# Side-chain requirements of an antibody Fv directed at Immunity protein 50

The target is Immunity protein 50 from the Chryseobacterium group: MEASELRLNNLLMYEDSIVPIIGMENNDESVIVKINSLTSVDYKKLKPIALTAEWFSRLGFKEAYRSKSRVRFDLPNYCRYDFDLDSNKILQGFLFFGNYIKCNYLHQLQNIYFTLTGEELKIEPAISAVPKVQITLS

The starting Fv, numbered sequentially along each chain (H: heavy, L: light, target residues unprefixed), is: VH: QVQLVQSGAEVKKPGASVKVSCKAFGYTYNNYAIHWVRQAPGQGLEWVGWIYMARGITNYAQKFQGRVTMTRDTSISTAYMELSRLRSDDTAVYYCARQEFMGTEIDIWGQGTMVTVSS VL: DIQMTQSPSSVSASVGDRVTIACRASESVSYNVNWYQQRPGKAPQLLIYAANNLESGVPSRFSGSGSGTDFTLTINSLQPEDFATYYCQQNYKNPYTFGGGTKLEIK

Predicted complex (target, then binder):
């Protein structure tokens, strides 16, 4: 994961918590990412969130169909994604009107959505230091 | 219920231009493409191109490049296809059809607009 | 451009028959094939998307199969309303391309 892939509001994993990027600063050694009002970390301590069927379920999507080579995730009334699968069942990407877009991680999906629609994909960040993970799409 | 309603039939002379409209009803977002597909009398379906409504991005079949222009007005949910330098083999029914953002299906079709090019 | 070769170009059949229509892509399109029905004087209607997914409201006697280059539409127990022209279409790469069509006529 390169620092240049990251944008404000991207959701990443910090330790066992989902956190948003709310600020970014270059210093003379690395990119420092603010994840809440009190905490800034080196971007290298953040992990991308893999797009998996389980993770899509946690985000409120339903799996509408699945085959050897594809899967559809539906979020009722708003969006759907038809993903290609590789031979190991790993999500690879999807088509934008005949143009293949590689997409393996949540922050990539957020950035692609913003680029193509002009709007943020609305996902409420999860709170890990509290016992629950909360994700709201709107 | 999403519905696409197209403008009425047109009769044109060779060398003229035609502009066909396609208005969407029952859809509140601009995150879809409108495809244009034509069908000459007794012939099969031929893809002309698409326009992505949110950004105005277009993609045209090579044979129409330079003669077709697709535009949209998002304030009235309407797509347009203009075909210039018309010739007799442009005589066809022109359909608009919707493909949802990130979907694969082209699921909603307009009623078609007959364009007749004759001398 | 990806060519879609559809066969047969026409078929004559009776109510109750099983009909199979083939579509071959000139290069792999993965699962990205739609099937349409067009009744005379009407716009095309989506039957099958992504090779084998039945569109809402389409009778279960319609089914699709295939991936890569070889695709099939099957109609089990043909009904009077099924006499129409059928098209396959790839949406994997631009330009989108249609098969030549299969006209299904009553015997």
């Amino acid at each position: 994961m390169e620092a240049s892939e990251l944008r404000l509001n991207n959701l990443l994993m910090y330790e066992d918590s989902i956190v948003p990027i709310i600020g970014m600063e270059n210093n003379d050694e690395s990119v420092i990412v603010k994840i809440n009002s009190l905490t800034s970390v080196d971007y290298k301590k953040l992990k991308p969130i893999a797009l998996t069927a389980e993770w899509f379920s946690r985000l409120g999507f339903k799996e509408a169909y699945r085959s050897k080579s594809r899967v559809r995730f539906d979020l009722p009334n708003y969006c759907r994604y038809d993903f290609d699968l590789d031979s190991n069942k790993i999500l690879q990407g999807f088509l934008f009107f005949g143009n293949y877009i590689k997409c393996n991680y949540l922050h990539q999906l957020q950035n692609i959505y913003f680029t193509l629609t002009g709007e943020e994909l609305k996902i409420e960040p999860a709170i890990s230091a509290v016992p629950k993970v909360q994700i709201t799409l709107s | 219920q999403v519905q696409l309603v197209q403008s009425g039939a047109e009769v044109k002379k060779p060398g003229a231009s035609v502009k066909v409209s396609c208005k969407a009803f029952g859809y509140t977002y601009n995150n879809y493409a409108i495809h244009w597909v034509r069908q000459a009398p007794g012939q099969g379906l031929e893809w002309v191109g698409w326009i992505y409504m949110a950004r105005g991005i277009t993609n045209y079949a090579q044979k129409f490049q330079g003669r077709v222009t697709m535009t949209r007005d998002t304030s009235i949910s309407t797509a347009y296809m203009e075909l210039s330098r018309l010739r007799s083999d442009d005589t066809a029914v022109y359909y608009c059809a919707r493909q949802e953002f990130m979907g694969t299906e082209i699921d909603i079709w307009g009623q078609g607009t007959m364009v007749t090019v004759s001398s | 451009d990806i060519q879609m070769t559809q066969s047969p170009s026409s078929v004559s059949a009776s109510v109750g028959d099983r009909v199979t229509i083939a579509c071959r892509a000139s290069e792999s399109v993965s699962y990205n094939v739609n099937w349409y029905q067009q009744r005379p004087g009407k716009a095309p209607q989506l039957l099958i998307y992504a090779a084998n997914n039945l569109e809402s409201g389409v009778p279960s006697r319609f089914s699709g199969s295939g991936s890569g280059t070889d695709f099939t539409l099957t109609i089990n127990s043909l009904q009077p309303e099924d006499f129409a022209t059928y098209y396959c279409q790839q949406n994997y790469k631009n330009p989108y391309t249609f098969g030549g069509g299969t006209k299904l006529e009553i015997k």

Every structure and binding outcome here comes from prediction, and none has been measured.

## CDR-H3 and the neighbouring CDR-L3

The first variant carries H:E105W in CDR-H3, and in silico its affinity falls far below that of the starting design. H:Glu105 forms salt bridges with Arg72 and Arg80 on the target's strands, although it also lies near the like-charged Asp82. With tryptophan, the Fv cannot be placed reliably, plausibly because a bulky neutral ring cannot balance the arginines. The starting sequence remains the working design.

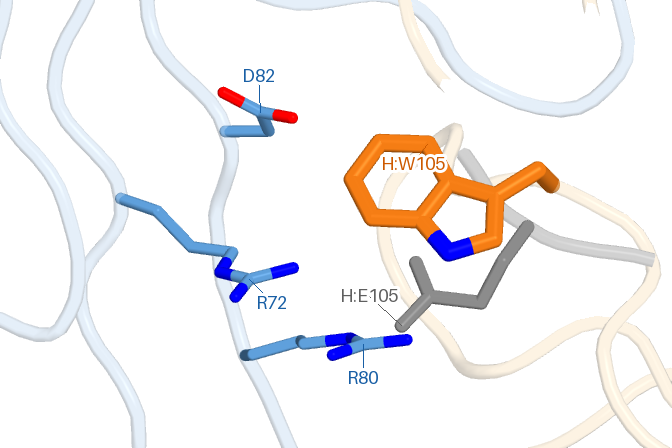
H:E105W is shown with the old side chain in gray, the new one in orange, and target residues Arg72, Arg80 and Asp82 in blue. Throughout, dashed lines are the polar contacts of just the one model drawn; the description keeps to bonds found in a majority of the models.

With L:N91S in CDR-L3, predicted binding stays about where it was. Either side chain only grazes Leu95 and Gly98, which may explain the tolerance. Elsewhere, the hydrogen bond from H:Thr104 to Asp82 and the packing of L:Tyr31 on Asp84 disappear without evident cost. The substitution is not kept.

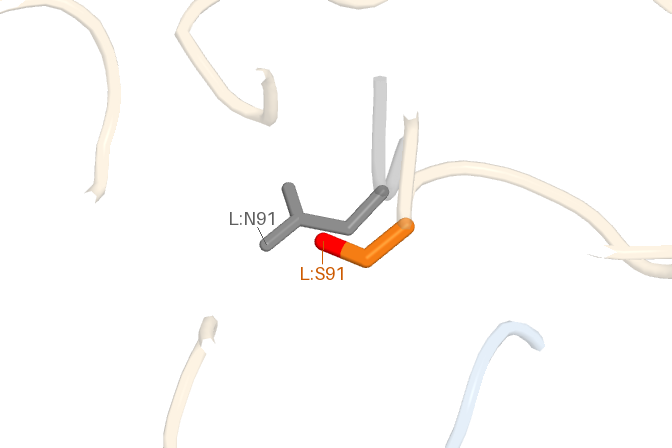
L:N91S is shown, with no target residue near enough to draw.

One would expect the variant combining H:G103A in CDR-H3 and L:Y92G in CDR-L3 to bind more tightly than the working design. Both positions remain marginal, with H:Ala103 near Arg72, Arg80 and Asp82, and L:Gly92 near Leu95 and Gly98. Around them, H:Met102 gains packing on Phe83 and L:Asn32 a hydrogen bond to Arg70, while L:Tyr31 stops packing on Arg70 and Asp84. Removing or adding glycine alters backbone freedom, so the loops may settle differently, but neither substitution can be credited alone. Both enter the working design.

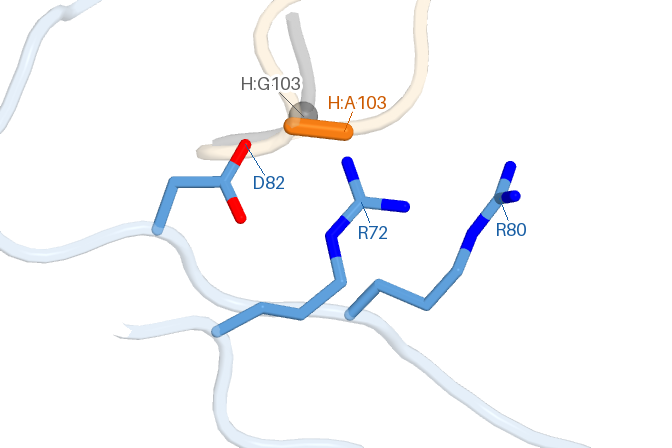
H:G103A is shown beside target residues Arg72, Arg80 and Asp82.

## The surface around Phe96 and Phe97 and its polar flank

The complex bearing H:Y52W in CDR-H2 is likely much looser than that of the working design. H:Tyr52 lies against Phe96, Phe97 and the helical Leu116, and hydrogen-bonds to the Leu116 backbone. Tryptophan keeps the phenylalanine contacts but loses the link to the helix, and H:Met102 loses its backbone hydrogen bond with Asp82. New contacts with Asn77 do not compensate, suggesting that the site suits the size and hydroxyl of tyrosine, which stays.

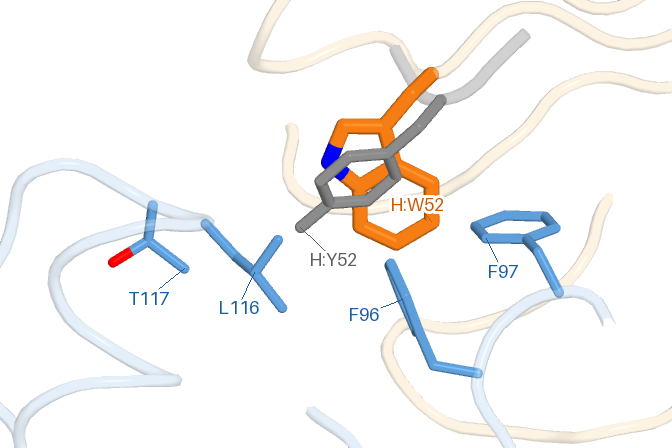
H:Y52W is shown with target residues Phe96, Phe97, Leu116 and Thr117.

The next variant combines H:Y29I and H:N31E in CDR-H1, H:F101L in CDR-H3 and L:Y96L in CDR-L3, and its computed affinity declines sharply. H:Ile29 gives up the tyrosine's contact with Leu137, and H:Glu31 rests on Tyr113 where asparagine met Thr117. H:Leu101 touches Phe96 and Phe97 but lacks the phenylalanine's reach to Tyr113, Leu116 and Thr117. L:Leu96 loses both the packing on Phe97 and the hydrogen bond to the Gly98 backbone, while H:Tyr52 parts from Phe96 and Phe97. Poorer enclosure of Phe97 is a plausible cause, though no single substitution can be blamed. The set is discarded.

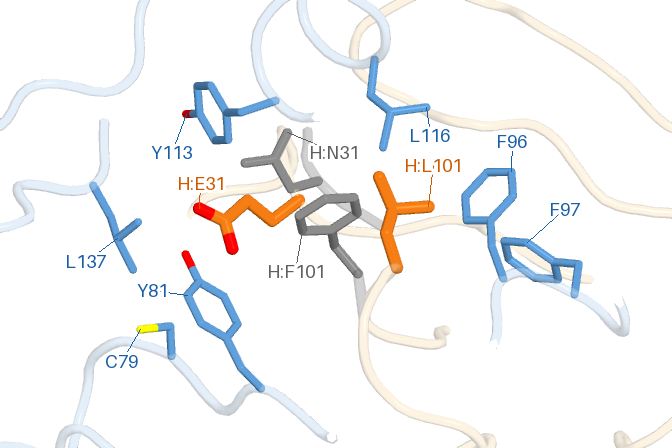
H:F101L and H:N31E are shown among target residues including Phe96, Phe97, Tyr113 and Leu116.

When it comes to H:R55Q in CDR-H2, H:Q99N in CDR-H3, L:N32F in CDR-L1 and L:N53F in CDR-L2 together, predicted binding gets far worse. In the working design, H:Arg55 hydrogen-bonds to the Thr115 backbone and lies against Leu116, H:Gln99 contacts Phe97, L:Asn32 hydrogen-bonds to Arg70, and L:Asn53 rests on Tyr65. The variant has no dependable binding geometry, so the loss cannot be traced to any one of these sites, and the working design is unchanged.

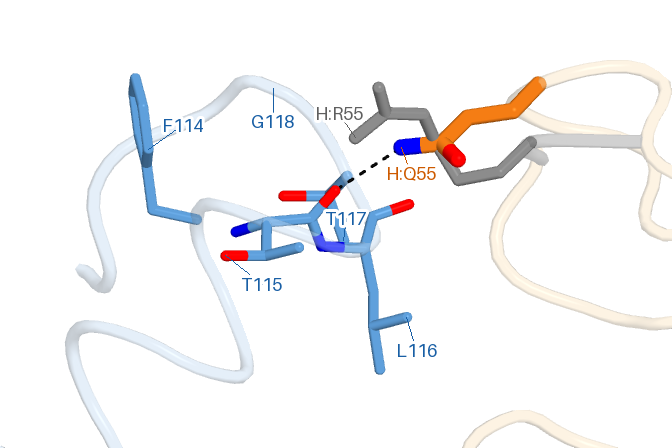
H:R55Q is shown beside the target segment from Phe114 to Gly118.

The H:T104N variant, altered in CDR-H3, would be expected to bind much more weakly. H:Thr104 sits against Asp82 and hydrogen-bonds to it through both side chain and backbone. With asparagine the Fv shifts, leaving this residue only skimming Leu95 to Gly98, and the hydrogen bonds from H:Met102 to Asp82 and L:Asn32 to Arg70 are lost. Asparagine is also polar, but apparently cannot reproduce the geometry of the short, branched threonine, which is retained.

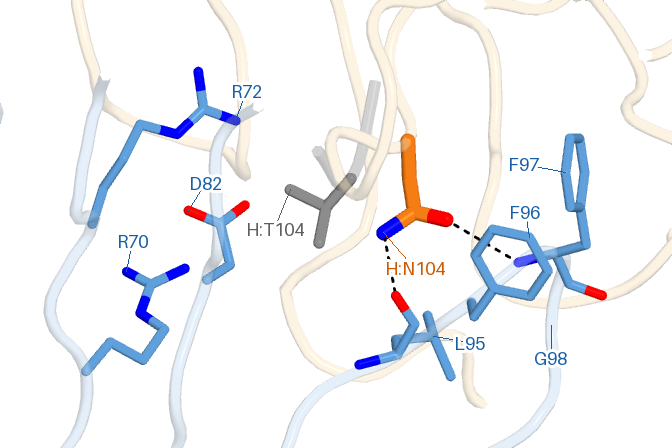
H:T104N is shown with target residues Arg70, Arg72, Asp82 and Leu95 to Gly98.

With H:A33F in CDR-H1, the complex is likely far looser than with the working design. H:Ala33 fits against Phe97. Phenylalanine reaches Phe96 as well, but the Fv moves, separating H:Tyr52 from both rings and H:Asn31 from Thr117. The added bulk probably displaces useful neighbours, and alanine stays.

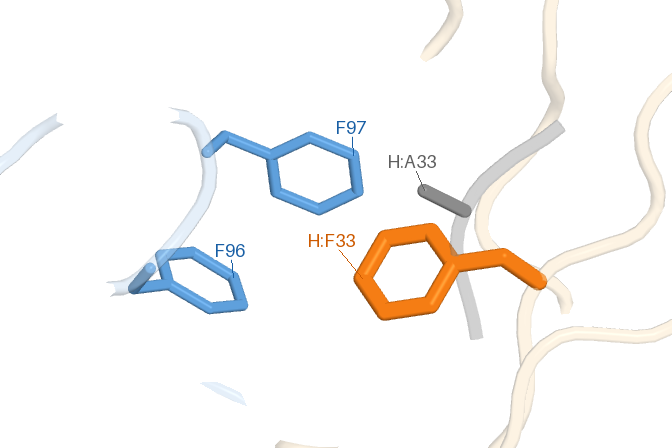
H:A33F is shown with target residues Phe96 and Phe97.

## The edges of the interface and the tip of CDR-H3

In silico, the variant pairing H:A103S in CDR-H3 with L:N53L in CDR-L2 has an affinity on par with the working design. Serine rests against Arg80, which alanine only brushed, and leucine meets Tyr65 as asparagine did. L:Tyr31 gains a hydrogen bond to Asp84, while H:Thr104 loses its backbone bond to Asp82. Such gains and losses may cancel, and neither substitution is adopted.

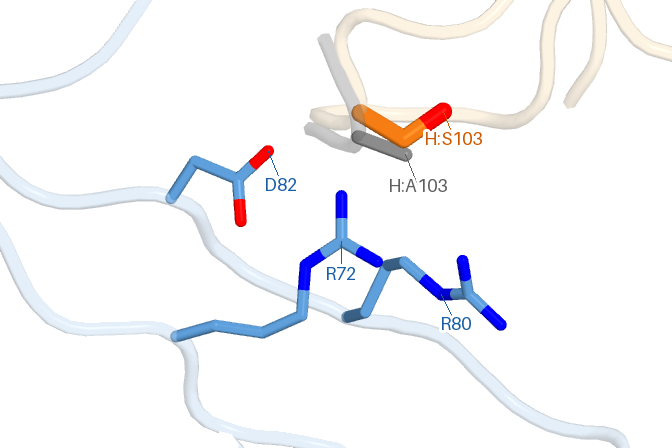
H:A103S is shown beside target residues Arg72, Arg80 and Asp82.

With H:I57L in CDR-H2, predicted binding gets better. Isoleucine makes no persistent contact with the target, whereas leucine lies against Phe96. The two are equal in size, so moving the branch point outward probably lets the side chain reach the ring without crowding its neighbours. H:Leu57 joins the working design.

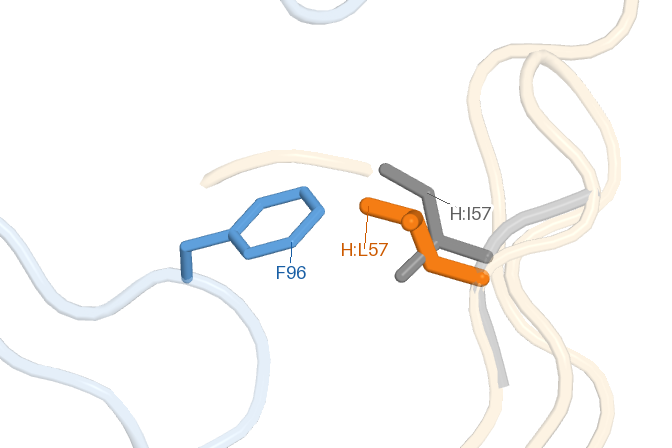
H:I57L is shown with target residue Phe96.

One would expect the variant carrying H:F101L and H:M102F in CDR-H3 to bind about as tightly as the working design. H:Leu101 keeps Phe96 and gains Phe97, but releases Tyr113, Leu116 and Thr117. H:Phe102 preserves the methionine's packing on Tyr81 and Phe94 and its backbone bond with Asp82, while exchanging Phe83 for Ile112 and Leu116. Contact with the helix thus passes from one position to the next, apparently an even trade, and the working design does not change.

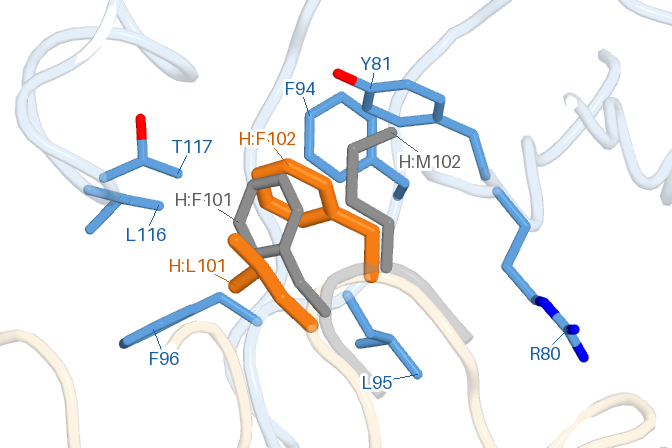
H:M102F and H:F101L are shown among target residues including Tyr81, Phe94, Phe96 and Leu116.

When H:F101L and H:M102F are combined with H:Y29S in CDR-H1 and L:N91S in CDR-L3, the complex is likely tighter than with the working design. H:Leu101 again meets Phe96 and Phe97, and H:Phe102 now touches Phe96 alongside Tyr81, Phe94, Ile112 and Leu116. H:Ser29 drops a glancing contact with Tyr78, and L:Ser91 remains at the fringe of Leu95 and Gly98. H:Thr104 gains a hydrogen bond to Arg70 but loses packing on Asp82.

The CDR-H3 pair and L:N91S each made little difference separately, and H:Y29S is untested alone. The smaller serines may help the loops seat, but the gain can be assigned only to the combination. All four substitutions are carried forward.

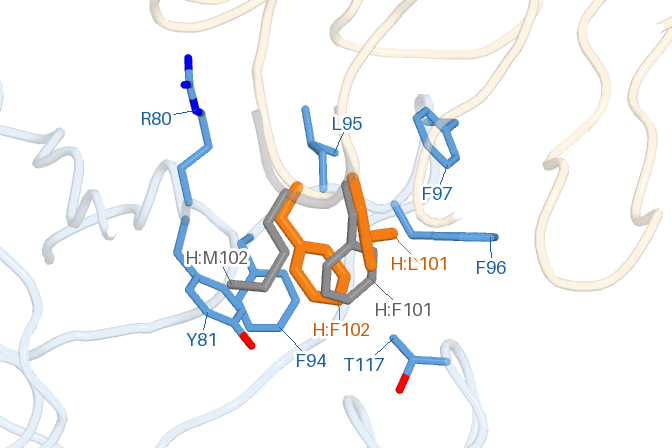
H:M102F and H:F101L are shown among target residues including Tyr81, Phe94, Phe96 and Phe97.

## The target loops at Phe97 and Ser67

For H:W50V in CDR-H2, computed affinity declines steeply relative to the working design. H:Trp50 both lies against Phe97 and hydrogen-bonds to its backbone. Valine, much shorter and lacking a side-chain donor, makes no lasting contact. H:Leu57 also parts from Phe96 and H:Leu101 from Phe97, suggesting that the indole supports the surrounding cluster. Tryptophan is retained.

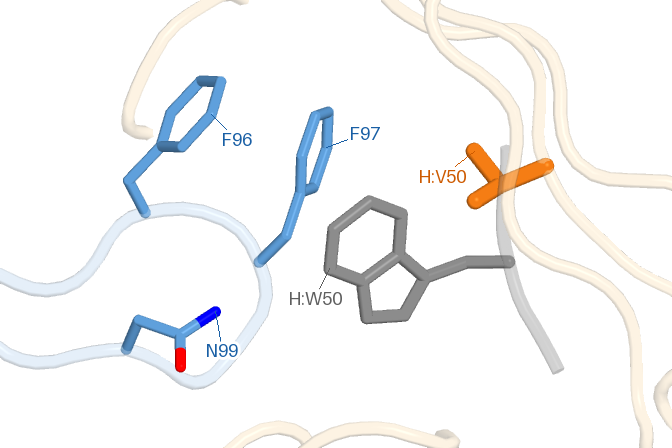
H:W50V is shown with target residues Phe96, Phe97 and Asn99.

In the case of L:Y31W in CDR-L1, predicted binding gets worse. Tyrosine rests against Ser67 and Arg70, whereas tryptophan keeps only Arg70. The larger ring may fit less well where this loop meets the strand, and it is not adopted.

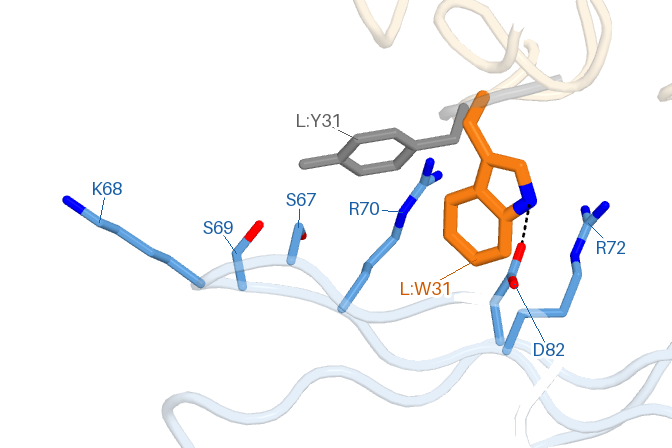
L:Y31W is shown with target residues Ser67 to Arg70, Arg72 and Asp82.

The L:K93N variant, altered in CDR-L3, would be expected to bind about as tightly as the working design. Both side chains merely brush Gly98, so the positive charge seems to contribute little. A new contact between H:Tyr27 and Asn77 brings no evident benefit, and lysine stays.

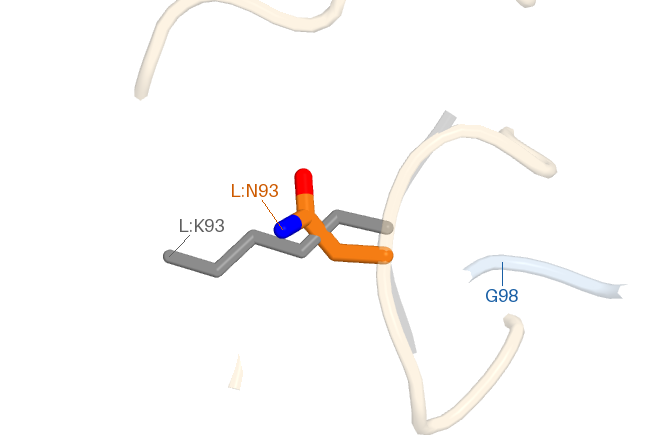
L:K93N is shown near target residue Gly98.

## The interface as a whole

The best design carries H:Y29S, H:I57L, H:F101L, H:M102F, H:G103A, L:N91S and L:Y92G. Its interface is modelled with confidence, and it is predicted to bind far better than the starting design.

Its sequence is: VH: QVQLVQSGAEVKKPGASVKVSCKAFGYTSNNYAIHWVRQAPGQGLEWVGWIYMARGLTNYAQKFQGRVTMTRDTSISTAYMELSRLRSDDTAVYYCARQELFATEIDIWGQGTMVTVSS VL: DIQMTQSPSSVSASVGDRVTIACRASESVSYNVNWYQQRPGKAPQLLIYAANNLESGVPSRFSGSGSGTDFTLTINSLQPEDFATYYCQQSGKNPYTFGGGTKLEIK

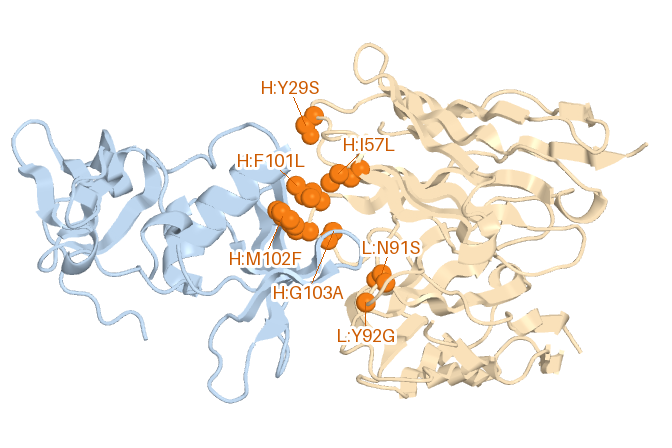
The whole final complex is shown with the target in pale blue, the binder in pale orange, and side chains that differ from the start as orange spheres.

The predictions favor a binder that closely encloses Phe96 and Phe97. H:Trp50, H:Tyr52 and L:Tyr96 each combine aromatic packing with a hydrogen bond to the target backbone, supported by a small H:Ala33 and an aliphatic H:Leu57. Hydrophobic side chains at H:101 and H:102 cover the surface between the strands and the helix, with the aromatic ring accepted at either position.

On the charged strands, the predictions favor H:Thr104 at Asp82 and acidic residues at H:100 and H:105 facing Arg80 and Arg72, with L:Tyr31 beside Arg70. Small residues at H:29, H:103, L:91 and L:92 accompany predicted gains, though only in combinations. The changes to avoid are added bulk at H:33, H:52 or L:31, a short aliphatic residue at H:50, asparagine at H:104, and a large neutral ring in place of the H:105 carboxylate.